Client: How does a binder grip a helical surface that mixes greasy and aromatic side chains with charged ones? The target is a Mos1 transposase HTH domain-containing protein from Pterygota.

Target sequence: MERTLEQRYAIKFCIKLQKTAKETFDLLTQAFKDDCLSYSKVKKWHKSFKEGREEVADEARSGRPSTSRTDDKVTRVRDLLNKDRRMSVRLMSEQLNLPKTDVHRIVSEDLAM

Starting minibinder: RRRRRRRFRNDDEDDEDDEEDRRLTENQQRLWRQLLEEFRQRLRQQGQGQNEEAIEAIREFGQRFIQNGRFSRRFVRRFLRFLRIVLREIIK

Predicted structure:
Amino acid sequence: MERTLEQRYAIKFCIKLQKTAKETFDLLTQAFKDDCLSYSKVKKWHKSFKEGREEVADEARSGRPSTSRTDDKVTRVRDLLNKDRRMSVRLMSEQLNLPKTDVHRIVSEDLAM
Amino acid sequence: RRRRRRRFRNDDEDDEDDEEDRRLTENQQRLWRQLLEEFRQRLRQQGQGQNEEAIEAIREFGQRFIQNGRFSRRFVRRFLRFLRIVLREIIK
């Protein structure tokens, strides 16, 4: 769930103000309080932007991409089913940390090929 | 975007309307310009020239938001709050 787009923009803004990751986290904590990204995630984004990443990531809903299903997800589902063909969609969803609807669709549409 | 939908469809996929992506309103654009100008003035007063890189970065950052802004209402409100907090902390 990527409801942290504003925090990613905020991290990038702090880098332009030449703030360290710690200073950035302190400012984010003041601004976003309970919704603040963990320090580990702030450091990860801070490093990524400092290393030259310009894209904050397309806004998850603003661009309205068609789907989040990728070949990587298909591969992960397929490998799990190869180990245990009797695994339920719910169990696979939990193990792979994927929505049940994505797993169900992958099994029925992608792997039936 | 749990909208004005009646219950004949009652989907659990309802999203909050506040997260709908949209362009900045005139009032939001005015608030952005006002905050950015306040940032530039205070950085200049405090840094006496050493903050020129930061001042330019703020100008460029805000200009990109105004020109390309397609953001949810929640995003705009929370990010403007963040800017006000940063303004208070780095310029006191």

Consultant: It has to cover exposed hydrocarbon without stranding charges away from water. Here the target presents Leu5, Tyr9, Ala10, Phe13, Leu17, Leu27 and Phe32 alongside Glu6, Lys12, Lys16 and Asp35. All structures and binding outcomes we discuss are computed, not measured.

Client: All changes are in the binder, and the starting design is the current lead. What about p.Ala54Val/p.Phe65Leu, in helix 2? Ala54 grazes the target's Lys16 and Leu17, and Phe65 rests on its Tyr9.

Consultant: Predicted affinity is about the same, so the lead stays. In a shifted pose, Val54 packs against target Leu17 and Leu65 still reaches Tyr9, suggesting that an aliphatic side chain can stand in for this ring.

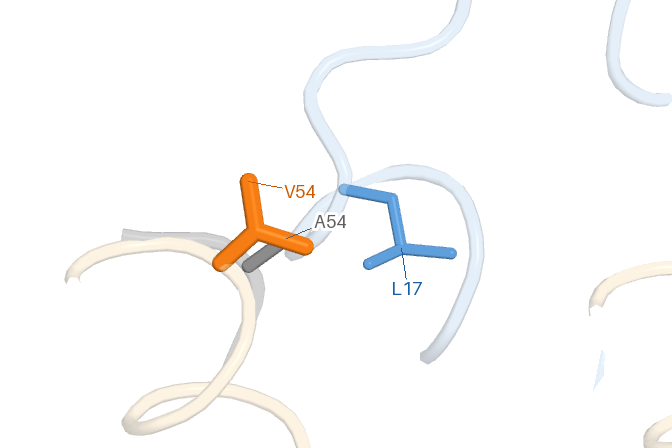
Binder change p.Ala54Val beside target Leu17, with the old side chain gray, the new one orange and target residues blue. These views use one predicted model apiece and draw its polar contacts as dashes; some don't hold up in repeat predictions, and the text doesn't count them.

Client: And p.Phe61Tyr/p.Arg78Trp? Phe61, in helix 2, touches the target's Tyr9 and Phe13. Arg78, in helix 3, lies against its Glu6 and Phe32 and forms salt bridges with Glu6 and Asp35.

Consultant: This is predicted to destabilize the complex. No reliable pose emerges. Tryptophan cannot replace the salt bridges and tyrosine adds a hydroxyl to a greasy contact, so either could be responsible.

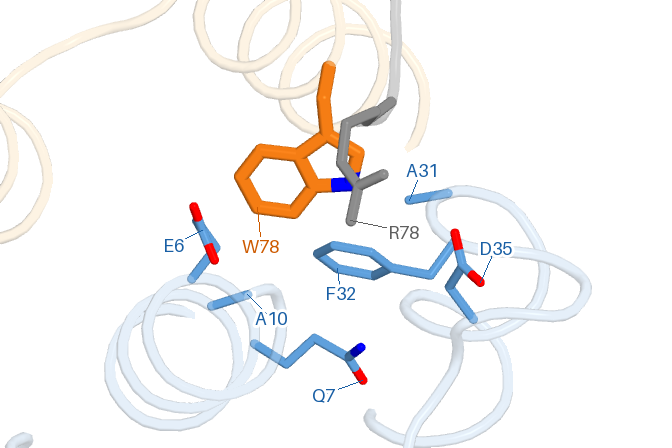
Binder change p.Arg78Trp with target Glu6, Phe32 and Asp35.

Client: What of p.Arg70Asn/p.Glu89Asn/p.Ile90Gln? Loop residue Arg70 has no lasting target contact. In helix 3, Glu89 touches target Leu27 and Ile90 target Leu17.

Consultant: The candidate is expected to make little difference. Asn70 stays free, Asn89 keeps target Leu27, and Gln90 only brushes Lys19. This end of helix 3 appears to tolerate polar residues.

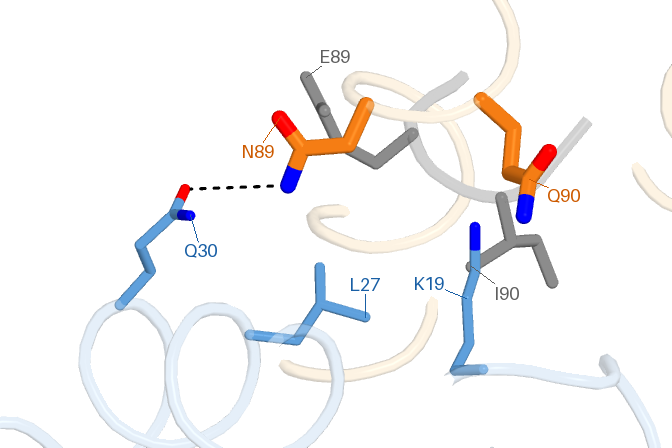
Binder changes p.Glu89Asn/p.Ile90Gln with target Lys19, Leu27 and Gln30.

Client: How about p.Glu19Asp/p.Phe75Ala? Glu19, in helix 1, makes no steady contact, while Phe75, in helix 3, covers the target's Leu5, Glu6 and Tyr9.

Consultant: Predicted affinity holds roughly level. Ala75 hardly reaches target Glu6, but the pose moves and binder Phe71 picks up target Leu5, which may compensate for the missing ring.

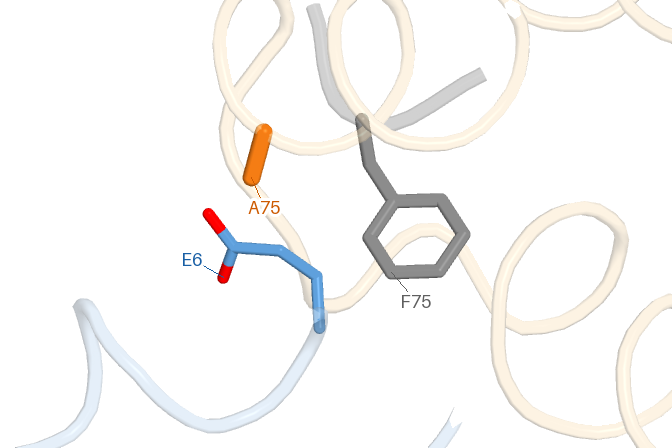
Binder change p.Phe75Ala near target Glu6.

Client: Take p.Phe65Leu/p.Phe71Tyr. Both phenylalanines, the latter in a loop, lean on the target's Tyr9.

Consultant: They are expected neither to help nor to hurt much. The binder shifts, Leu65 loses steady contact, and Tyr71 meets target Leu5 instead. Neither original contact with Tyr9 seems essential.

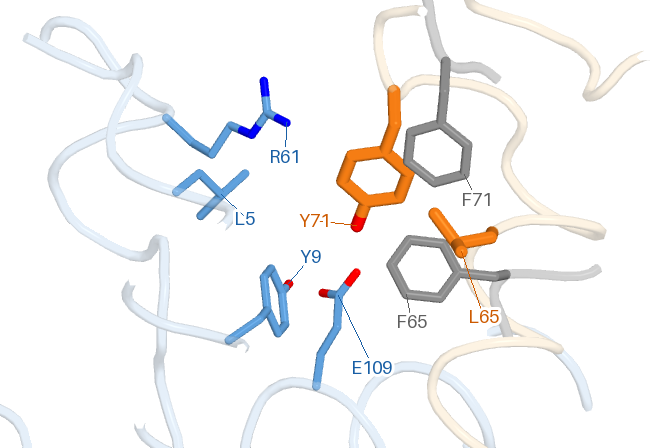
Binder changes p.Phe65Leu/p.Phe71Tyr with target Leu5, Tyr9, Arg61 and Glu109.

Client: And p.Glu19Leu/p.Ile58Val? Glu19 is off the interface, and Ile58, in helix 2, touches the target's Phe13 and Leu17.

Consultant: Predicted affinity barely moves. Leu19 remains uninvolved, and the shorter Val58 gives up target Leu17 but keeps Phe13, probably the more useful partner.

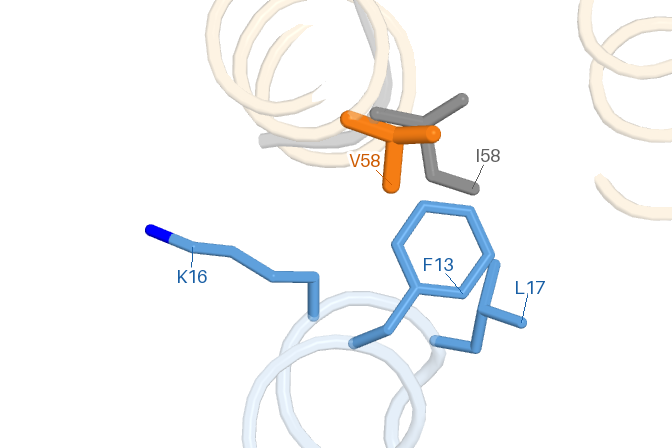
Binder change p.Ile58Val with target Phe13, Lys16 and Leu17.

Client: What happens with p.Glu16Asp/p.Arg70His/p.Phe82Tyr? Binder Glu16 and Arg70 have no steady partners. Phe82, in helix 3, nestles among the target's Ala10, Phe13, Cys14, Leu27, Leu28, Ala31 and Phe32.

Consultant: That is expected to hurt. Tyr82 hydrogen-bonds to the backbone of target Ala10, but the pose shifts and it loses Leu27. Since the other new residues stay clear of the target, I suspect the hydroxyl: burying it may cost more than its bond repays.

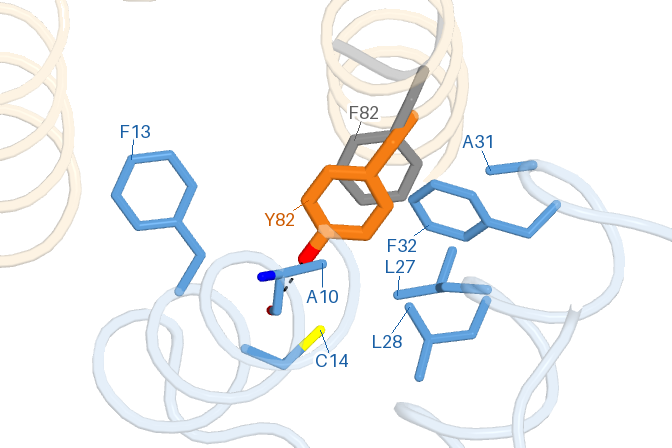
Binder change p.Phe82Tyr among target Ala10, Phe13, Cys14, Leu27, Leu28, Ala31 and Phe32.

Client: Consider p.Phe65Leu/p.Leu83Glu. Phe65 contacts target Tyr9, and Leu83, in helix 3, contacts target Phe13.

Consultant: Predicted affinity decreases sharply. There is no trustworthy pose to inspect. Leu65 is tolerated in the earlier candidates, which points to Glu83, a charge placed where hydrocarbon meets an aromatic ring.

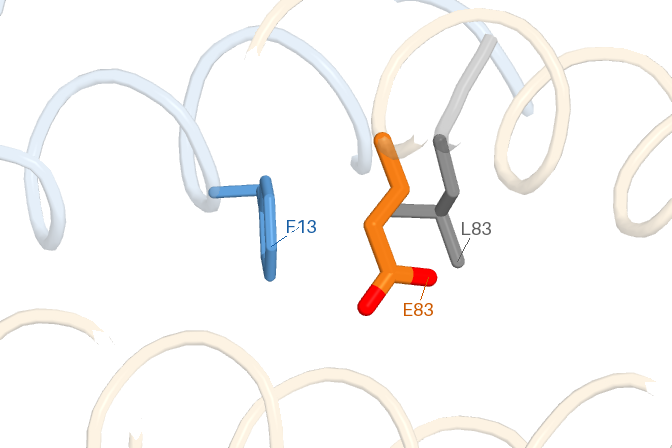
Binder change p.Leu83Glu beside target Phe13.

Client: And p.Asp21Gly/p.Ala57His? Asp21, in helix 1, has no regular contact, and Ala57, in helix 2, touches the target's Lys16.

Consultant: The complex is predicted to be about as stable as before. His57 still lies against target Lys16 in an adjusted pose, so there seems to be room for a larger residue.

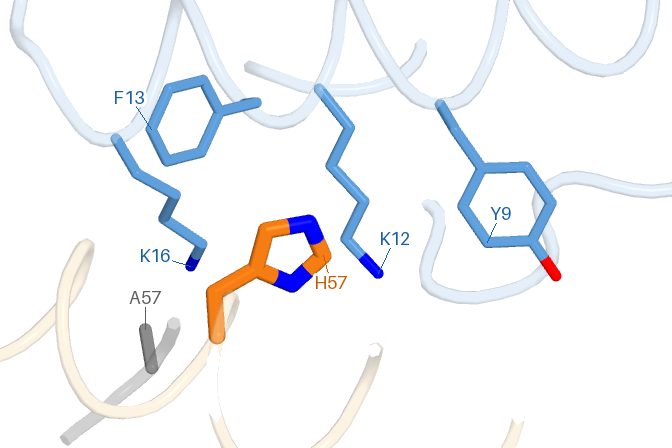
Binder change p.Ala57His with target Tyr9, Lys12, Phe13 and Lys16.

Client: What about p.Glu53Asp/p.Arg74Ile/p.Arg78Glu? Glu53, in helix 2, hydrogen-bonds to target Gln18. Arg74, in helix 3, sits near the like-charged target Arg3, and Arg78 pairs with target Glu6 and Asp35.

Consultant: The combination is predicted to destabilize the complex. The pose shifts, Asp53 and Ile74 find no steady partners, and binder Phe82 loses target Phe13. Glu78 makes only glancing contacts and is plausibly repelled by the target's acids, though the lost hydrogen bond may also count.

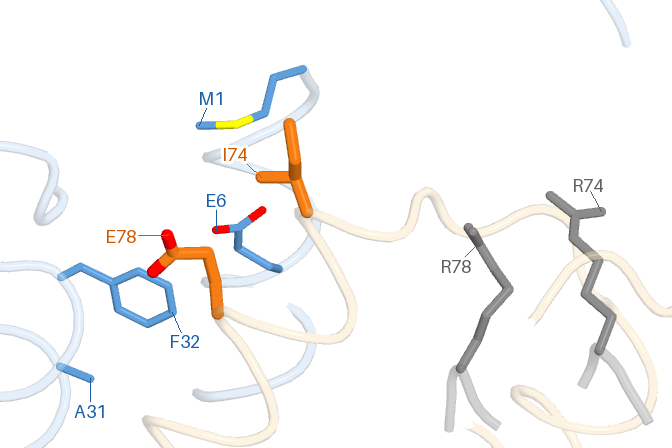
Binder changes p.Arg74Ile/p.Arg78Glu with target Met1, Glu6, Ala31 and Phe32.

Client: How does p.Ala57Val/p.Phe75Gly/p.Arg78Gln fare? Ala57 touches target Lys16, Phe75 covers target Leu5, Glu6 and Tyr9, and Arg78 bridges to target Glu6 and Asp35 while touching Phe32.

Consultant: Predicted affinity increases, and this becomes the current lead. Val57 packs against the target's Tyr9, Lys12 and Phe13, while Gly75 scarcely touches anything. Gln78 hydrogen-bonds to target Asp35 and the Phe32 backbone, so a neutral hydrogen-bond donor appears workable there.

The binder also repositions, bringing its Leu43 onto target Leu17 and its Glu53 into a salt bridge with target Lys16. Removing the ring at 75 may permit that, but no single change can take the credit.

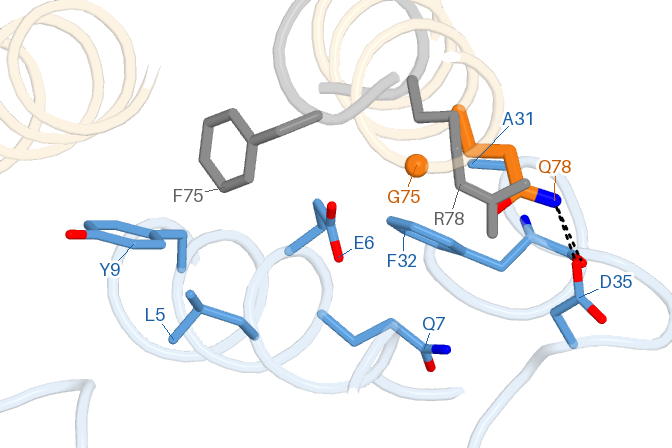
Binder changes p.Phe75Gly/p.Arg78Gln with target Leu5, Glu6, Tyr9, Phe32 and Asp35.

Client: From that lead, what about p.Glu60Leu/p.Asn68Leu/p.Leu83Tyr? Glu60, in helix 2, touches target Tyr9 and forms a salt bridge with target Lys12. Loop residue Asn68 is free, and Leu83 meets target Phe13.

Consultant: This is expected to hurt badly. Leu68 gains target Tyr9 and Tyr83 keeps Phe13, but the pose moves and Leu60 loses its partners. Both the missing salt bridge and the extra bulk at 83 are plausible causes.

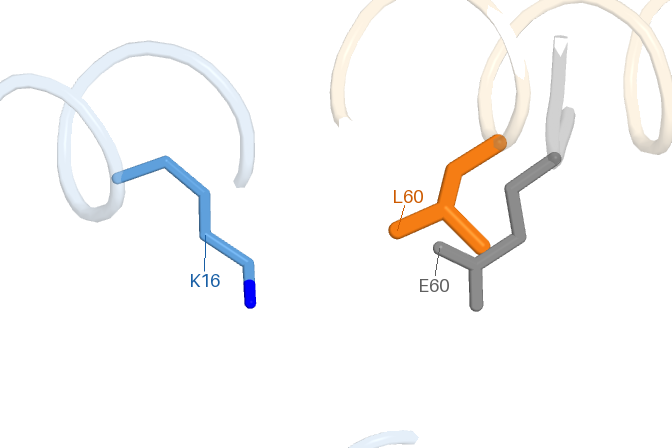
Binder change p.Glu60Leu with target Lys16.

Client: And p.Ile58Tyr/p.Arg64Ile/p.Phe82Tyr? Ile58 packs against target Phe13, Arg64 in helix 2 against target Tyr9, and Phe82 fills the hydrophobic pocket beside target Ala10.

Consultant: A large decrease in affinity is predicted. Tyr58 barely reaches target Phe13, Ile64 keeps Tyr9, and Tyr82 again bonds to the Ala10 backbone. The buried hydroxyl is suspect once more, and tyrosine may fit poorly where isoleucine or valine suits position 58.

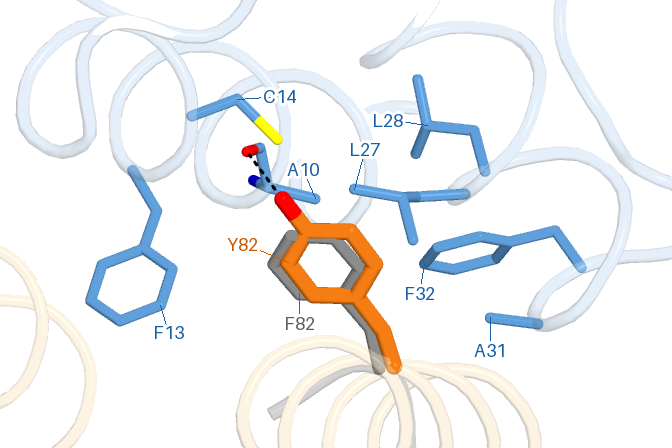
Binder change p.Phe82Tyr with target Ala10, Phe13, Cys14, Leu27, Leu28, Ala31 and Phe32.

Client: What of p.Gly49Pro/p.Gln50Gly, in the loop before helix 2? Neither residue has a steady target contact.

Consultant: The pair is predicted to stabilize the complex and is carried forward as the current lead. The backbone of Pro49 hydrogen-bonds to target Gln18, and Gly50 brushes target Lys16. Proline restricts the backbone and glycine permits unusual angles, so together they may shape the loop for that bond.

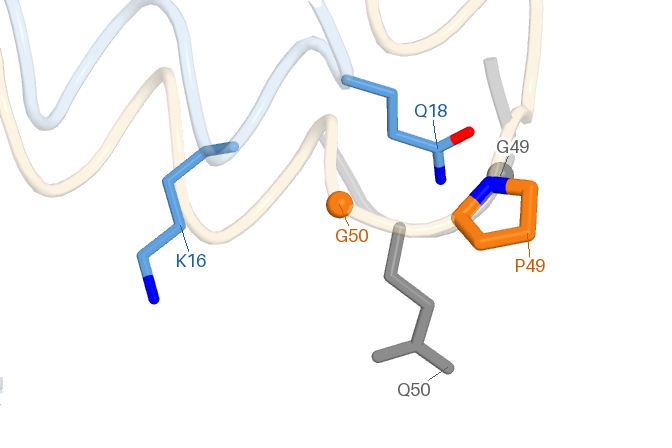
Binder changes p.Gly49Pro/p.Gln50Gly with target Lys16 and Gln18.

Client: And p.Phe71Met/p.Ile91Met? In this lead, neither loop residue Phe71 nor Ile91 in helix 3 steadily touches the target.

Consultant: These are expected to help, so the candidate takes over as the current lead. Met71 settles on the target's Leu5 and Glu6, and binder Phe82 regains target Phe32, while Met91 stays uninvolved. A flexible chain may reach where the ring does not, although the changes are not tested separately.

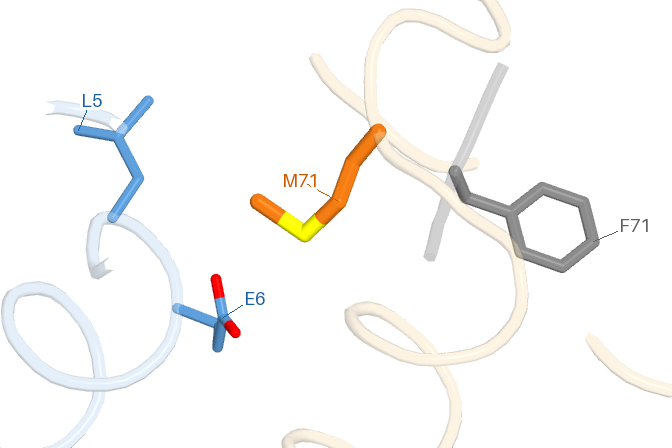
Binder change p.Phe71Met with target Leu5 and Glu6.

Client: How about p.Arg23Pro/p.Phe61Ala? Arg23, in helix 1, is away from the interface, and Phe61 now lies on the target's Glu6 and Tyr9.

Consultant: Predicted affinity decreases. Ala61 keeps only target Tyr9, and binder Phe82 loses target Phe32. The smaller side chain probably leaves a gap, though proline could also disturb helix 1.

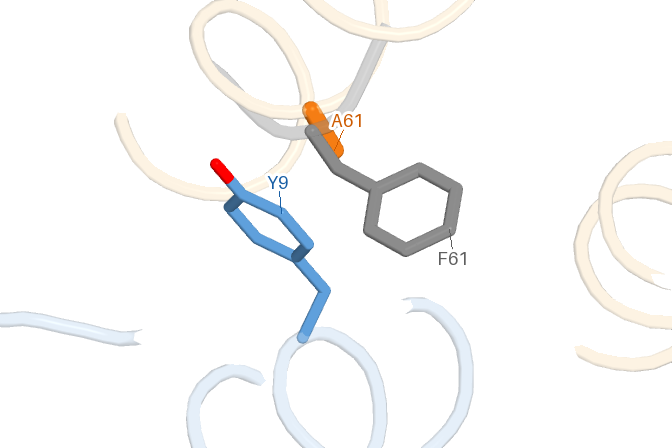
Binder change p.Phe61Ala beside target Tyr9.

Client: And p.Thr25Ser/p.Phe61Ala? Thr25, also in helix 1, has no steady partner, and Phe61 covers target Glu6 and Tyr9.

Consultant: This is predicted to destabilize the complex. Ala61 again lets go of target Glu6, and binder Phe65 picking it up is evidently not enough. With only a mild companion change this time, the missing ring is the likely cause.

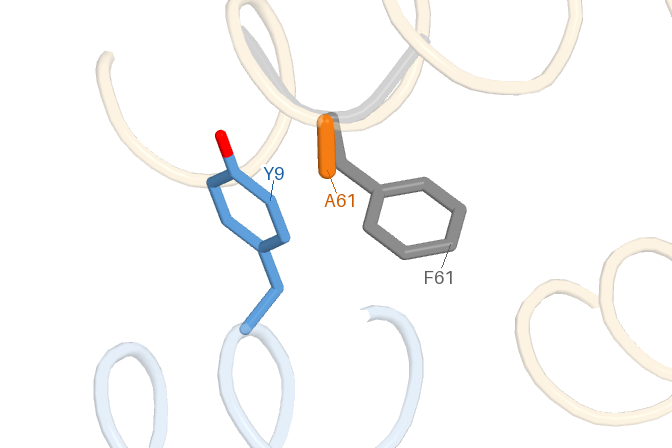
Binder change p.Phe61Ala next to target Tyr9.

Client: Which design comes out best overall?

Consultant: The one carrying p.Gly49Pro/p.Gln50Gly/p.Ala57Val/p.Phe71Met/p.Phe75Gly/p.Arg78Gln/p.Ile91Met. Its predicted affinity is far higher than the starting design's, and its interface is modelled with confidence.

Final sequence: RRRRRRRFRNDDEDDEDDEEDRRLTENQQRLWRQLLEEFRQRLRQQGQPGNEEAIEVIREFGQRFIQNGRMSRRGVRQFLRFLRIVLREIMK

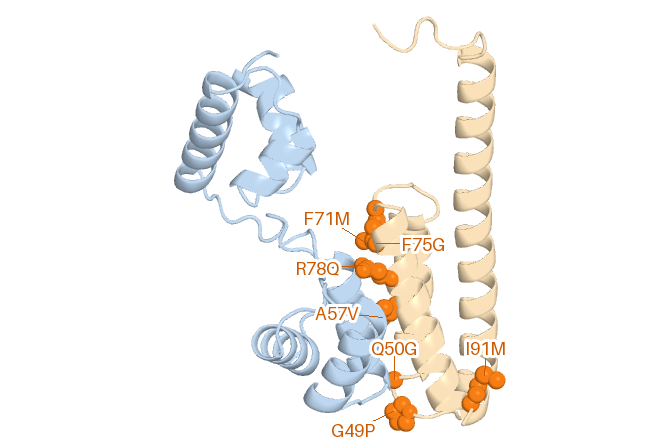
The whole final complex, with the target pale blue, the binder pale orange and side chains that differ from the start as orange spheres.

Client: So what does this target want from a binder?

Consultant: The predictions favor a hydrophobic center, with binder Phe82 in the pocket around target Ala10, Phe13 and Phe32, and aliphatic residues at binder 57, 58 and 83 against target Phe13. They also favor keeping binder Phe61 over target Glu6 and Tyr9. The best design pairs this with flexible Met71 on target Leu5, no side chain at 75, and a Pro49–Gly50 loop reaching target Gln18.

Around the rim, they favor matched polar groups: binder Glu53 with target Lys16, binder Glu60 and Arg64 with target Tyr9, and binder Gln78 and Arg74 with target Asp35. Because the changes come in groups, the cautions are inferences, but the predictions lean against tyrosine at binder 58 or 82, charge or bulk at 83, alanine or tyrosine at 61, leucine at 60, and glutamate or tryptophan at 78.